Client: How does a minibinder grip a site that mixes greasy side chains with strand edges needing hydrogen bonds? The target is carboxyvinyl-carboxyphosphonate phosphorylmutase from Klebsiella.

Target sequence: MNFNTLHQQNQPLLLANAWDASSAQAAQQAGYQALGSSSAAIAAMLGYEDGEEMSFDELLYIVSRIKAVSELPLSVDLEAGYSATTSHIIDNIQRLAHLGVSGINLEDSHVVNNTRRRLDDAVVFAAKIQEITHACPDMFVNVRTDTFSSQRTKCTG

Starting binder: MARFTEDQLVRALKFLEKLNELNPGYSFEVNFFNGKLKYITIVYEPDDDDPVSRRVPFPIDDGEPLDPDSVPPRDFESVVVDDDGKTVKVVKKN

This is the structural model for those sequences.
């Protein structure tokens, strides 16, 4: 079952978080239809405090172990893309696609001095997403904007 | 062939920002596949001990613009599928 088709059901899609081969097997044996990779859970398992403290190569390895034991569609939390450069983010996504990853989560924030901050304004982030979705049309791309202090009193330009 | 403009995406991102602002406790995503804006998805993880993400996707019609000033009237906690299995409603948290 492909990941896009799972979003067309008349019921909520349940995504079981996996952080290693054992958790992926348990989720599949429990009958879940798809897996999500929690960067926080993977980071904690590796001894990091934040998902972006691990390298992309470390993430890719864990993903490869999950894909080795489970046929379920997997959506990988890619944080802000593990690079400041859109072309490198695209390379990262293509490496995940080669492992059979079905989707990725992407956001426009990262941790600076233990504070999560927005990376780009909406126009810059939109251009990044447009480039990514053009280059990687077979990847299901989940985009979130972080909750930040864009306060309501300034609501309209 | 199937695609979206930068303006459409900026509107979608502002739409997400508005949804997040008005609905604390939920996460919202815009989802892309095959070069298209496909869904707005509500993502709900009710507590730290629950490793399951609950995703409720709402399809976006081709060519229908998202309007940041027209926030969907959904304060929701769950999705209810009625007994016939064909009707999907988002139930407000009471």
């Amino acid at each position: 079952m492909n990941f896009n088709t799972l979003h067309q059901q008349n019921q909520p899609l349940l995504l079981a978080n996996a952080w290693d081969a054992s958790s992926a097997q348990a989720a599949q044996q429990a009958g879940y239809q798809a897996l999500g990779s929690s960067s926080a859970a993977i980071a904690a398992m590796l001894g990091y405090e934040d998902g972006e403290e691990m390298s992309f190569d470390e993430l890719l390895y864990i993903v490869s172990r999950i894909k080795a034991v489970s046929e379920l569609p997997l959506s990988v939390d890619l944080e802000a893309g593990y690079s400041a450069t859109t072309s490198h983010i695209i390379d990262n996504i293509q490496r995940l696609a080669h492992l059979g990853v079905s989707g990725i989560n992407l956001e426009d924030s990262h941790v600076v001095n233990n504070t999560r901050r927005r990376l780009d304004d909406a126009v810059v982030f939109a251009a990044k997403i447009q480039e990514i979705t053009h280059a990687c049309p077979d990847m299901f791309v989940n985009v979130r904007t972080d909750t930040f202090s864009s306060q309501r009193t300034k609501c309209t330009g | 062939m199937a695609r979206f403009t930068e303006d459409q995406l900026v509107r979608a991102l502002k739409f997400l920002e508005k949804l997040n602002e008005l609905n604390p406790g939920y996460s919202f995503e815009v989802n892309f596949f095959n070069g298209k804006l496909k869904y707005i998805t509500i993502v709900y993880e009710p507590d730290d001990d629950d490793p399951v993400s609950r995703r409720v996707p709402f399809p976006i019609d081709d060519g229908e613009p998202l309007d940041p000033d027209s926030v969907p009237p959904r304060d929701f906690e769950s999705v209810v599928v009625d007994d016939d299995g064909k009707t999907v409603k988002v139930v407000k948290k009471n």

Consultant: This binder pairs its first and third strands with target strands and lays its first helix against a target helix. All structures and binding outcomes here are computed predictions, not measurements.

Client: Is binding enhanced by swapping the binder's Leu16 to Met, Ser27 to Leu and Phe32 to Tyr?

Consultant: No, predicted binding is essentially unaltered. Met16 in the helix and Leu27 in the first strand lean more closely on target Arg144, while Tyr32 keeps phenylalanine's contacts. The starting design remains the baseline.

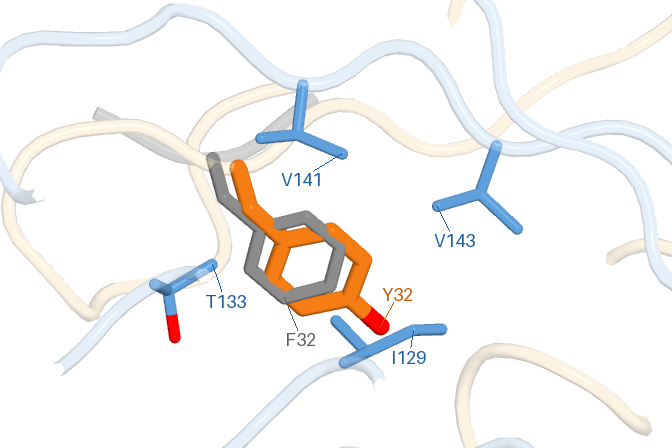
Phe32 to Tyr beside target Ile129, Thr133, Val141 and Val143, with the old side chain gray, the new one orange and target residues blue. In every panel, a dashed line is a polar contact in that particular model; the text goes by what most predictions agree on, which may be fewer bonds.

Client: Does Glu6 to Val bring about stronger binding than the baseline's?

Consultant: Yes, stronger binding is predicted, and this becomes the baseline. Both side chains only graze target Val123, Ala126, Ala127 and Gln130, so contacts explain little. Perhaps this mostly nonpolar patch prefers a neighbor with no charge to strip of water.

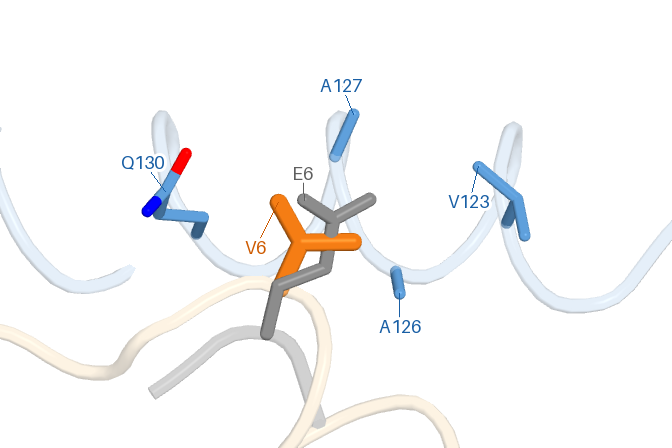
Glu6 to Val near target Val123, Ala126, Ala127 and Gln130.

Client: Is it a worse binder after Leu9 to Val, Lys14 to Arg and Val52 to Ala?

Consultant: No, it should bind about the same, so the baseline stays. In the helix, Val9 keeps target Ala126 and Ile129 but loses Gln130, and Arg14 gives up a faint touch on target Ala122. Ala52 in the third strand keeps target Tyr32 but loses Leu14. This much trimming seems tolerated.

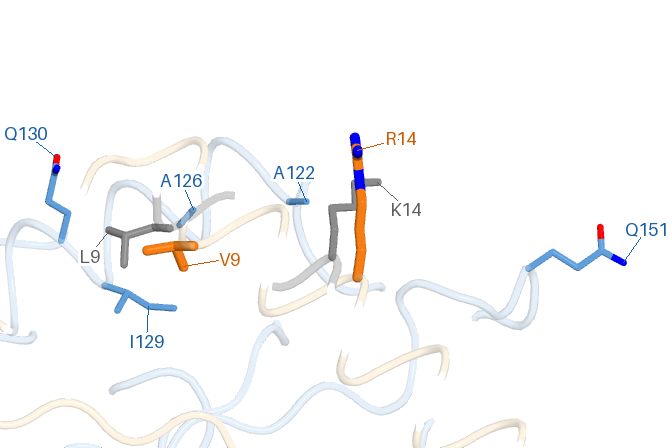
Leu9 to Val and Lys14 to Arg, with target Ala122, Ala126, Ile129 and Gln130.

Client: I'm worried Phe4 to Ile, Pro51 to Phe and Val88 to Leu might wreck binding. Should I be?

Consultant: No, the prediction leaves binding alone, and the baseline stands. In the loops, Ile4 keeps the backbone hydrogen bond to target Gln130 but loses Thr133, while Phe51 gains target Trp19. Leu88 reaches target Pro12, but binder Glu45 loses its salt bridge to target Arg144. Gains and losses may cancel.

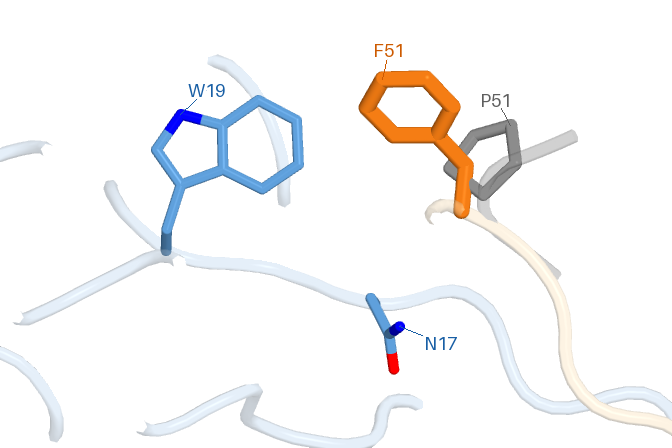
Pro51 to Phe beside target Asn17 and Trp19.

Client: Does Glu17 to Thr improve binding, or is it a liability?

Consultant: It's a large predicted liability, and is dropped. Glutamate only brushed target Thr145, whereas threonine rests on Phe148, so contacts don't explain the fall. Threonine branches close to the backbone, which might unsettle this part of the binder's helix.

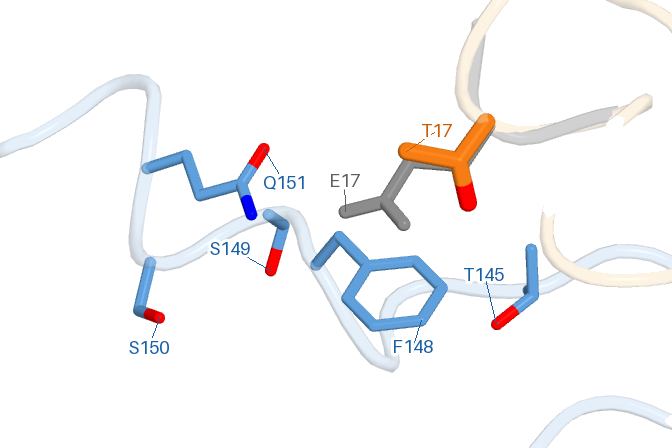
Glu17 to Thr near target Thr145 and Phe148.

Client: What is the expected outcome of Met1 to Ile, Phe33 to Leu and Arg55 to Trp?

Consultant: Probably much weaker binding, so the baseline holds. Ile1 loses target Pro137, while Leu33 retains the ring's partners. Arg55, in the third strand, hydrogen-bonded to target His7 and Asn142 and paired with the backbone of Leu13. Tryptophan merely lies against target Pro12, and the binder shifts. Losing that polar network is the likeliest cause, though it isn't isolated.

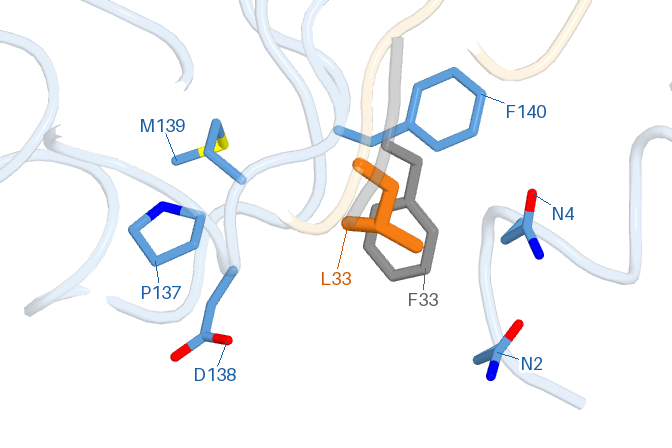
Phe33 to Leu among target Asn4, Asp138 and Phe140.

Client: Is binding enhanced by Glu45 to Pro?

Consultant: No, predicted binding is diminished, and Glu45 stays. This loop residue formed a salt bridge with target Arg144, which proline cannot replace. An earlier candidate lost that bridge without net harm, so proline's rigidity may also matter.

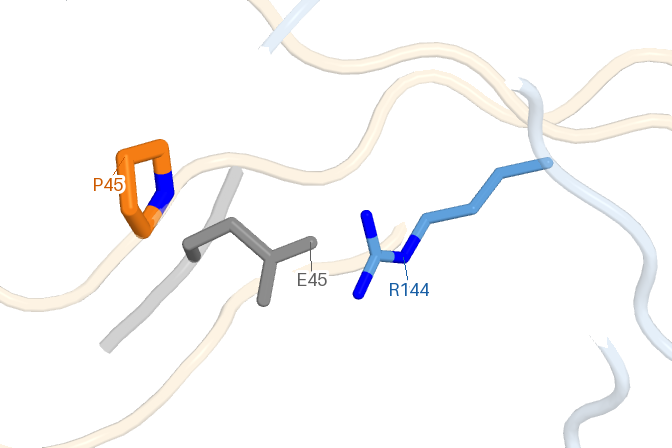
Glu45 to Pro beside target Arg144.

Client: Do Phe32 to Ile, Phe33 to Leu and Pro51 to Asp bring about stronger binding?

Consultant: Yes, stronger binding is predicted, and all three join Val6 in the baseline. Ile32 keeps target Thr133 and the backbone pairing with Val141, but loses Ile129 and Val143. Leu33 still meets target Asn4, Asp138 and Phe140. Asp51 keeps the backbone bond to target Asn17 and adds Trp19, as phenylalanine did without net gain. No one swap can be credited, but neither first-strand ring appears essential.

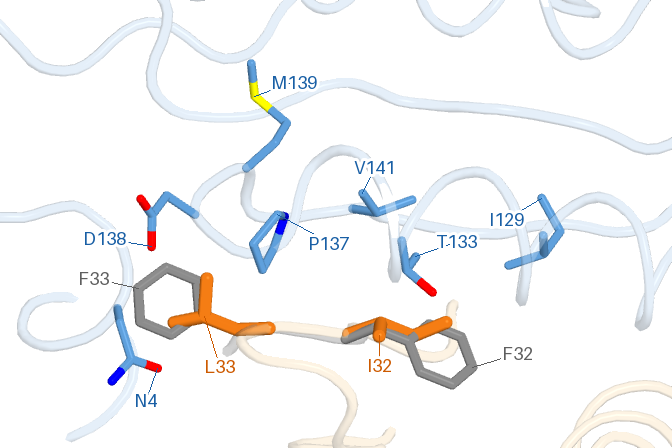
Phe32 to Ile and Phe33 to Leu, with target Asn4, Ile129, Thr133, Asp138 and Val141.

Client: Is it a worse binder after Pro24 to Ala, Asn31 to Ile and Phe76 to Asp?

Consultant: Yes, it is predicted to bind worse, so the baseline stays. Ile31 in the first strand still touches target Phe140 but cannot make asparagine's hydrogen bond to Asn142. That may be the cost, although the other two swaps, in loops without lasting target contact, could affect the fold.

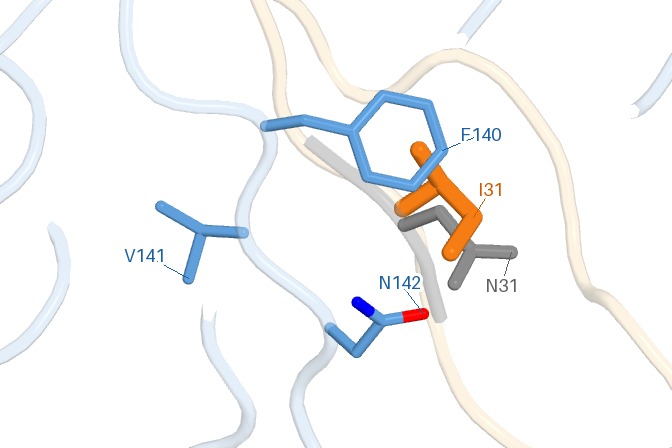
Asn31 to Ile beside target Phe140, Val141 and Asn142.

Client: Should I worry about Glu17 to Leu, Val30 to Phe and Asn31 to Thr?

Consultant: Yes, binding is predicted to worsen, and none is kept. Leu17 settles on target Phe148, Phe30 preserves the pairing with target Val143, and Thr31 still hydrogen-bonds to target Asn142. These contacts offer no clear explanation, though the larger ring might crowd the paired strands.

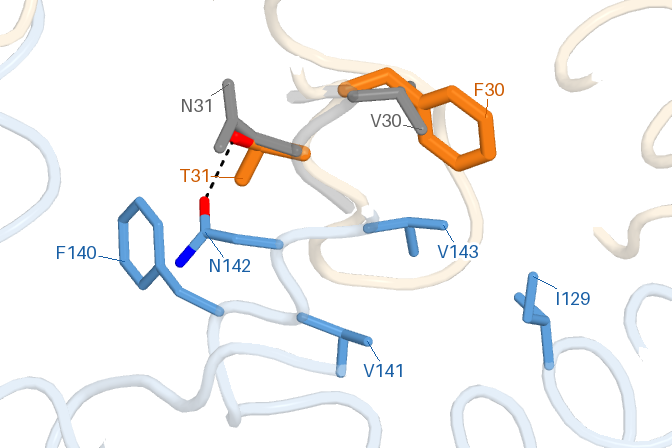
Val30 to Phe and Asn31 to Thr near target Phe140, Asn142 and Val143.

Client: Do Glu29 to Ser, Thr41 to Gln and Ser53 to Arg improve binding, or are they a liability?

Consultant: They're a predicted liability, and the baseline holds. Ser29 gains a hydrogen bond to target Asn142 but loses Arg144, while Gln41 remains marginal. Arg53 loses serine's backbone pairing with target Leu15, and binder Arg55 loses its bond to target Asn142. A loosened third strand could account for the decline.

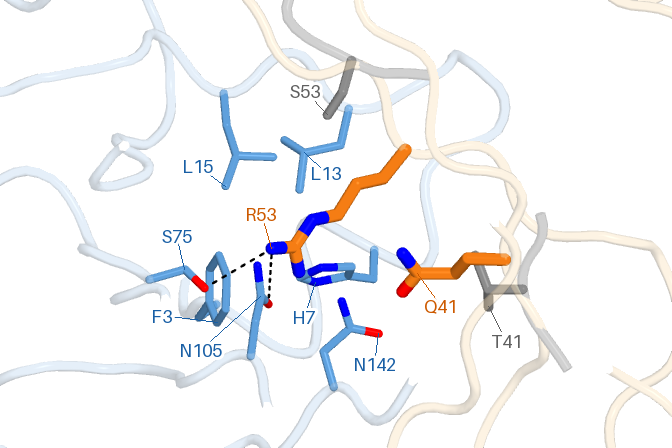
Ser53 to Arg and Thr41 to Gln near target His7, Leu13, Leu15 and Asn142, with the old binder laid onto the new pose.

Client: What is the expected outcome of Phe4 to Met, Thr5 to Val and Leu16 to Met?

Consultant: Probably diminished binding, so these are dropped. Phe4 lay against target Ile129 and Gln130, bonding to the latter through its backbone, whereas Met4 makes no lasting contact. Val5 changes little, and Met16 meets target Thr145. Isoleucine at position 4 kept that bond in a neutral candidate, suggesting the anchor matters more than the ring.

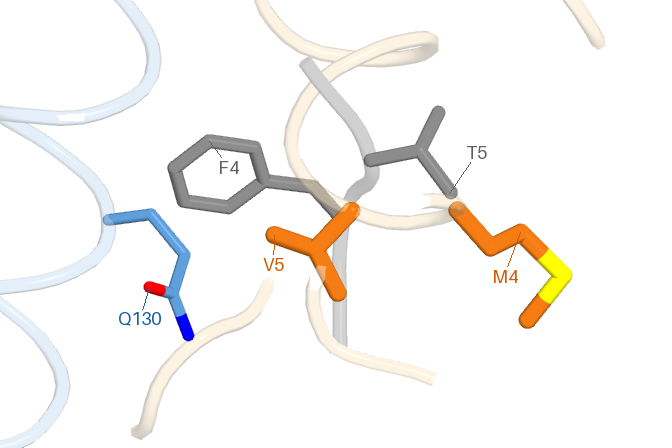
Phe4 to Met and Thr5 to Val near target Gln130, with the old binder laid onto the new pose.

Client: Is binding enhanced by Arg3 to Gly, Glu17 to Arg and Glu21 to Leu?

Consultant: No, predicted binding is essentially unaltered, as is the baseline. Gly3 loses target His134, Arg17 rests on target Thr145, and Leu21 skims target Thr147. Position 17 apparently needs no negative charge, and arginine, like glutamate, suits a helix.

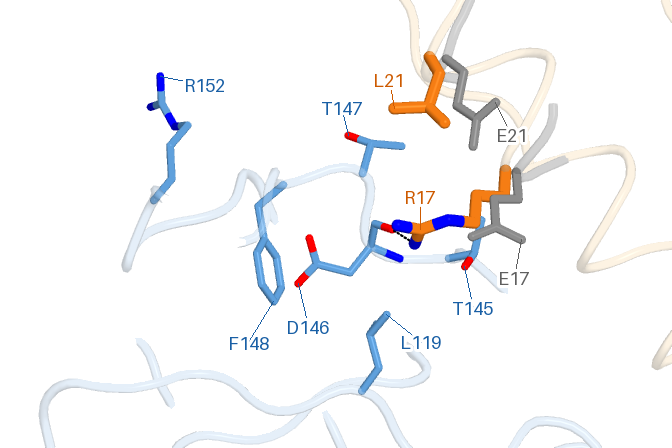
Glu17 to Arg and Glu21 to Leu near target Thr145, Thr147 and Phe148.

Client: Do Val30 to Trp, Asn34 to Val and Lys38 to Ser bring about stronger binding?

Consultant: No, predicted binding weakens sharply, and none carries forward. Trp30 keeps the backbone pairing with target Val143 but loses valine's side-chain fit. Val34 trades a loop backbone bond to target Pro137 for contact with Thr133, and Ser38 loses a faint touch on target Asn4. Bulk at position 30 and the lost bond are both plausible causes.

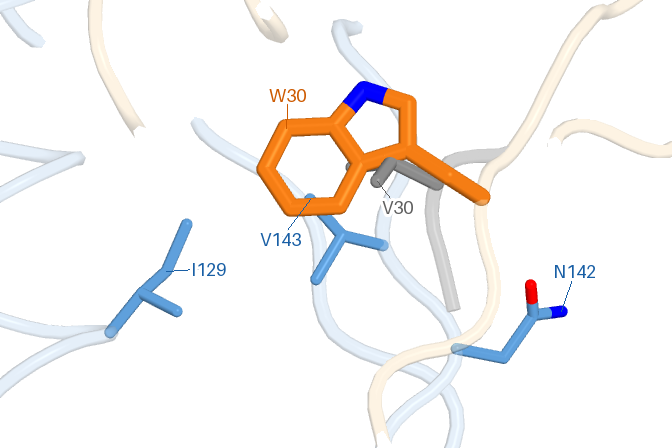
Val30 to Trp among target Ile129, Asn142 and Val143.

Client: Is it a worse binder after Phe28 to Val, Asn31 to Asp and Arg55 to Glu?

Consultant: Yes, it is predicted to bind far worse. Val28 gains backbone pairing with target Thr145, and Asp31 keeps asparagine's contacts. Glu55, however, loses all of arginine's, and the binder shifts. Both candidates lacking Arg55 fare badly, which implicates it, though each carries other swaps.

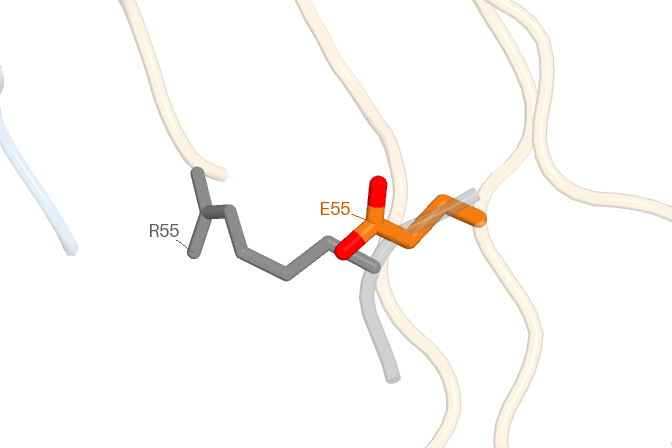
Arg55 to Glu, with the old binder laid onto the new pose and no target residue close enough to draw.

Client: Which design comes out best?

Consultant: The one carrying Glu6 to Val, Phe32 to Ile, Phe33 to Leu and Pro51 to Asp. It is predicted to bind better than the start, with a confidently modelled interface.

Final binder: MARFTVDQLVRALKFLEKLNELNPGYSFEVNILNGKLKYITIVYEPDDDDDVSRRVPFPIDDGEPLDPDSVPPRDFESVVVDDDGKTVKVVKKN

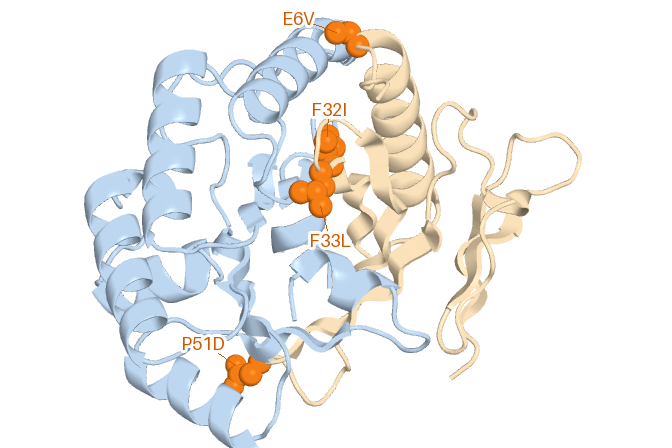
The final complex, with the target pale blue, the binder pale orange and side chains that differ from the start as orange spheres.

Client: So what does this target want from a binder?

Consultant: The predictions favor backbone pairing on both sides: binder positions 30, 32 and 34 with target Val143, Val141 and Pro137, and 51, 53 and 55 with target Asn17, Leu15 and Leu13. Between them, they favor binder Arg55 and Asn31 hydrogen-bonding to target Asn142. Against the target helix, they favor an anchored Phe4 and nonpolar side chains at binder positions 6, 9, 10 and 13. Aliphatic residues suffice at 32 and 33.

They disfavor threonine at binder position 17 and proline at 45. Less certainly, since these came with other swaps, they argue against replacing Arg55, or placing an aromatic ring at 30, methionine at 4 or arginine at 53.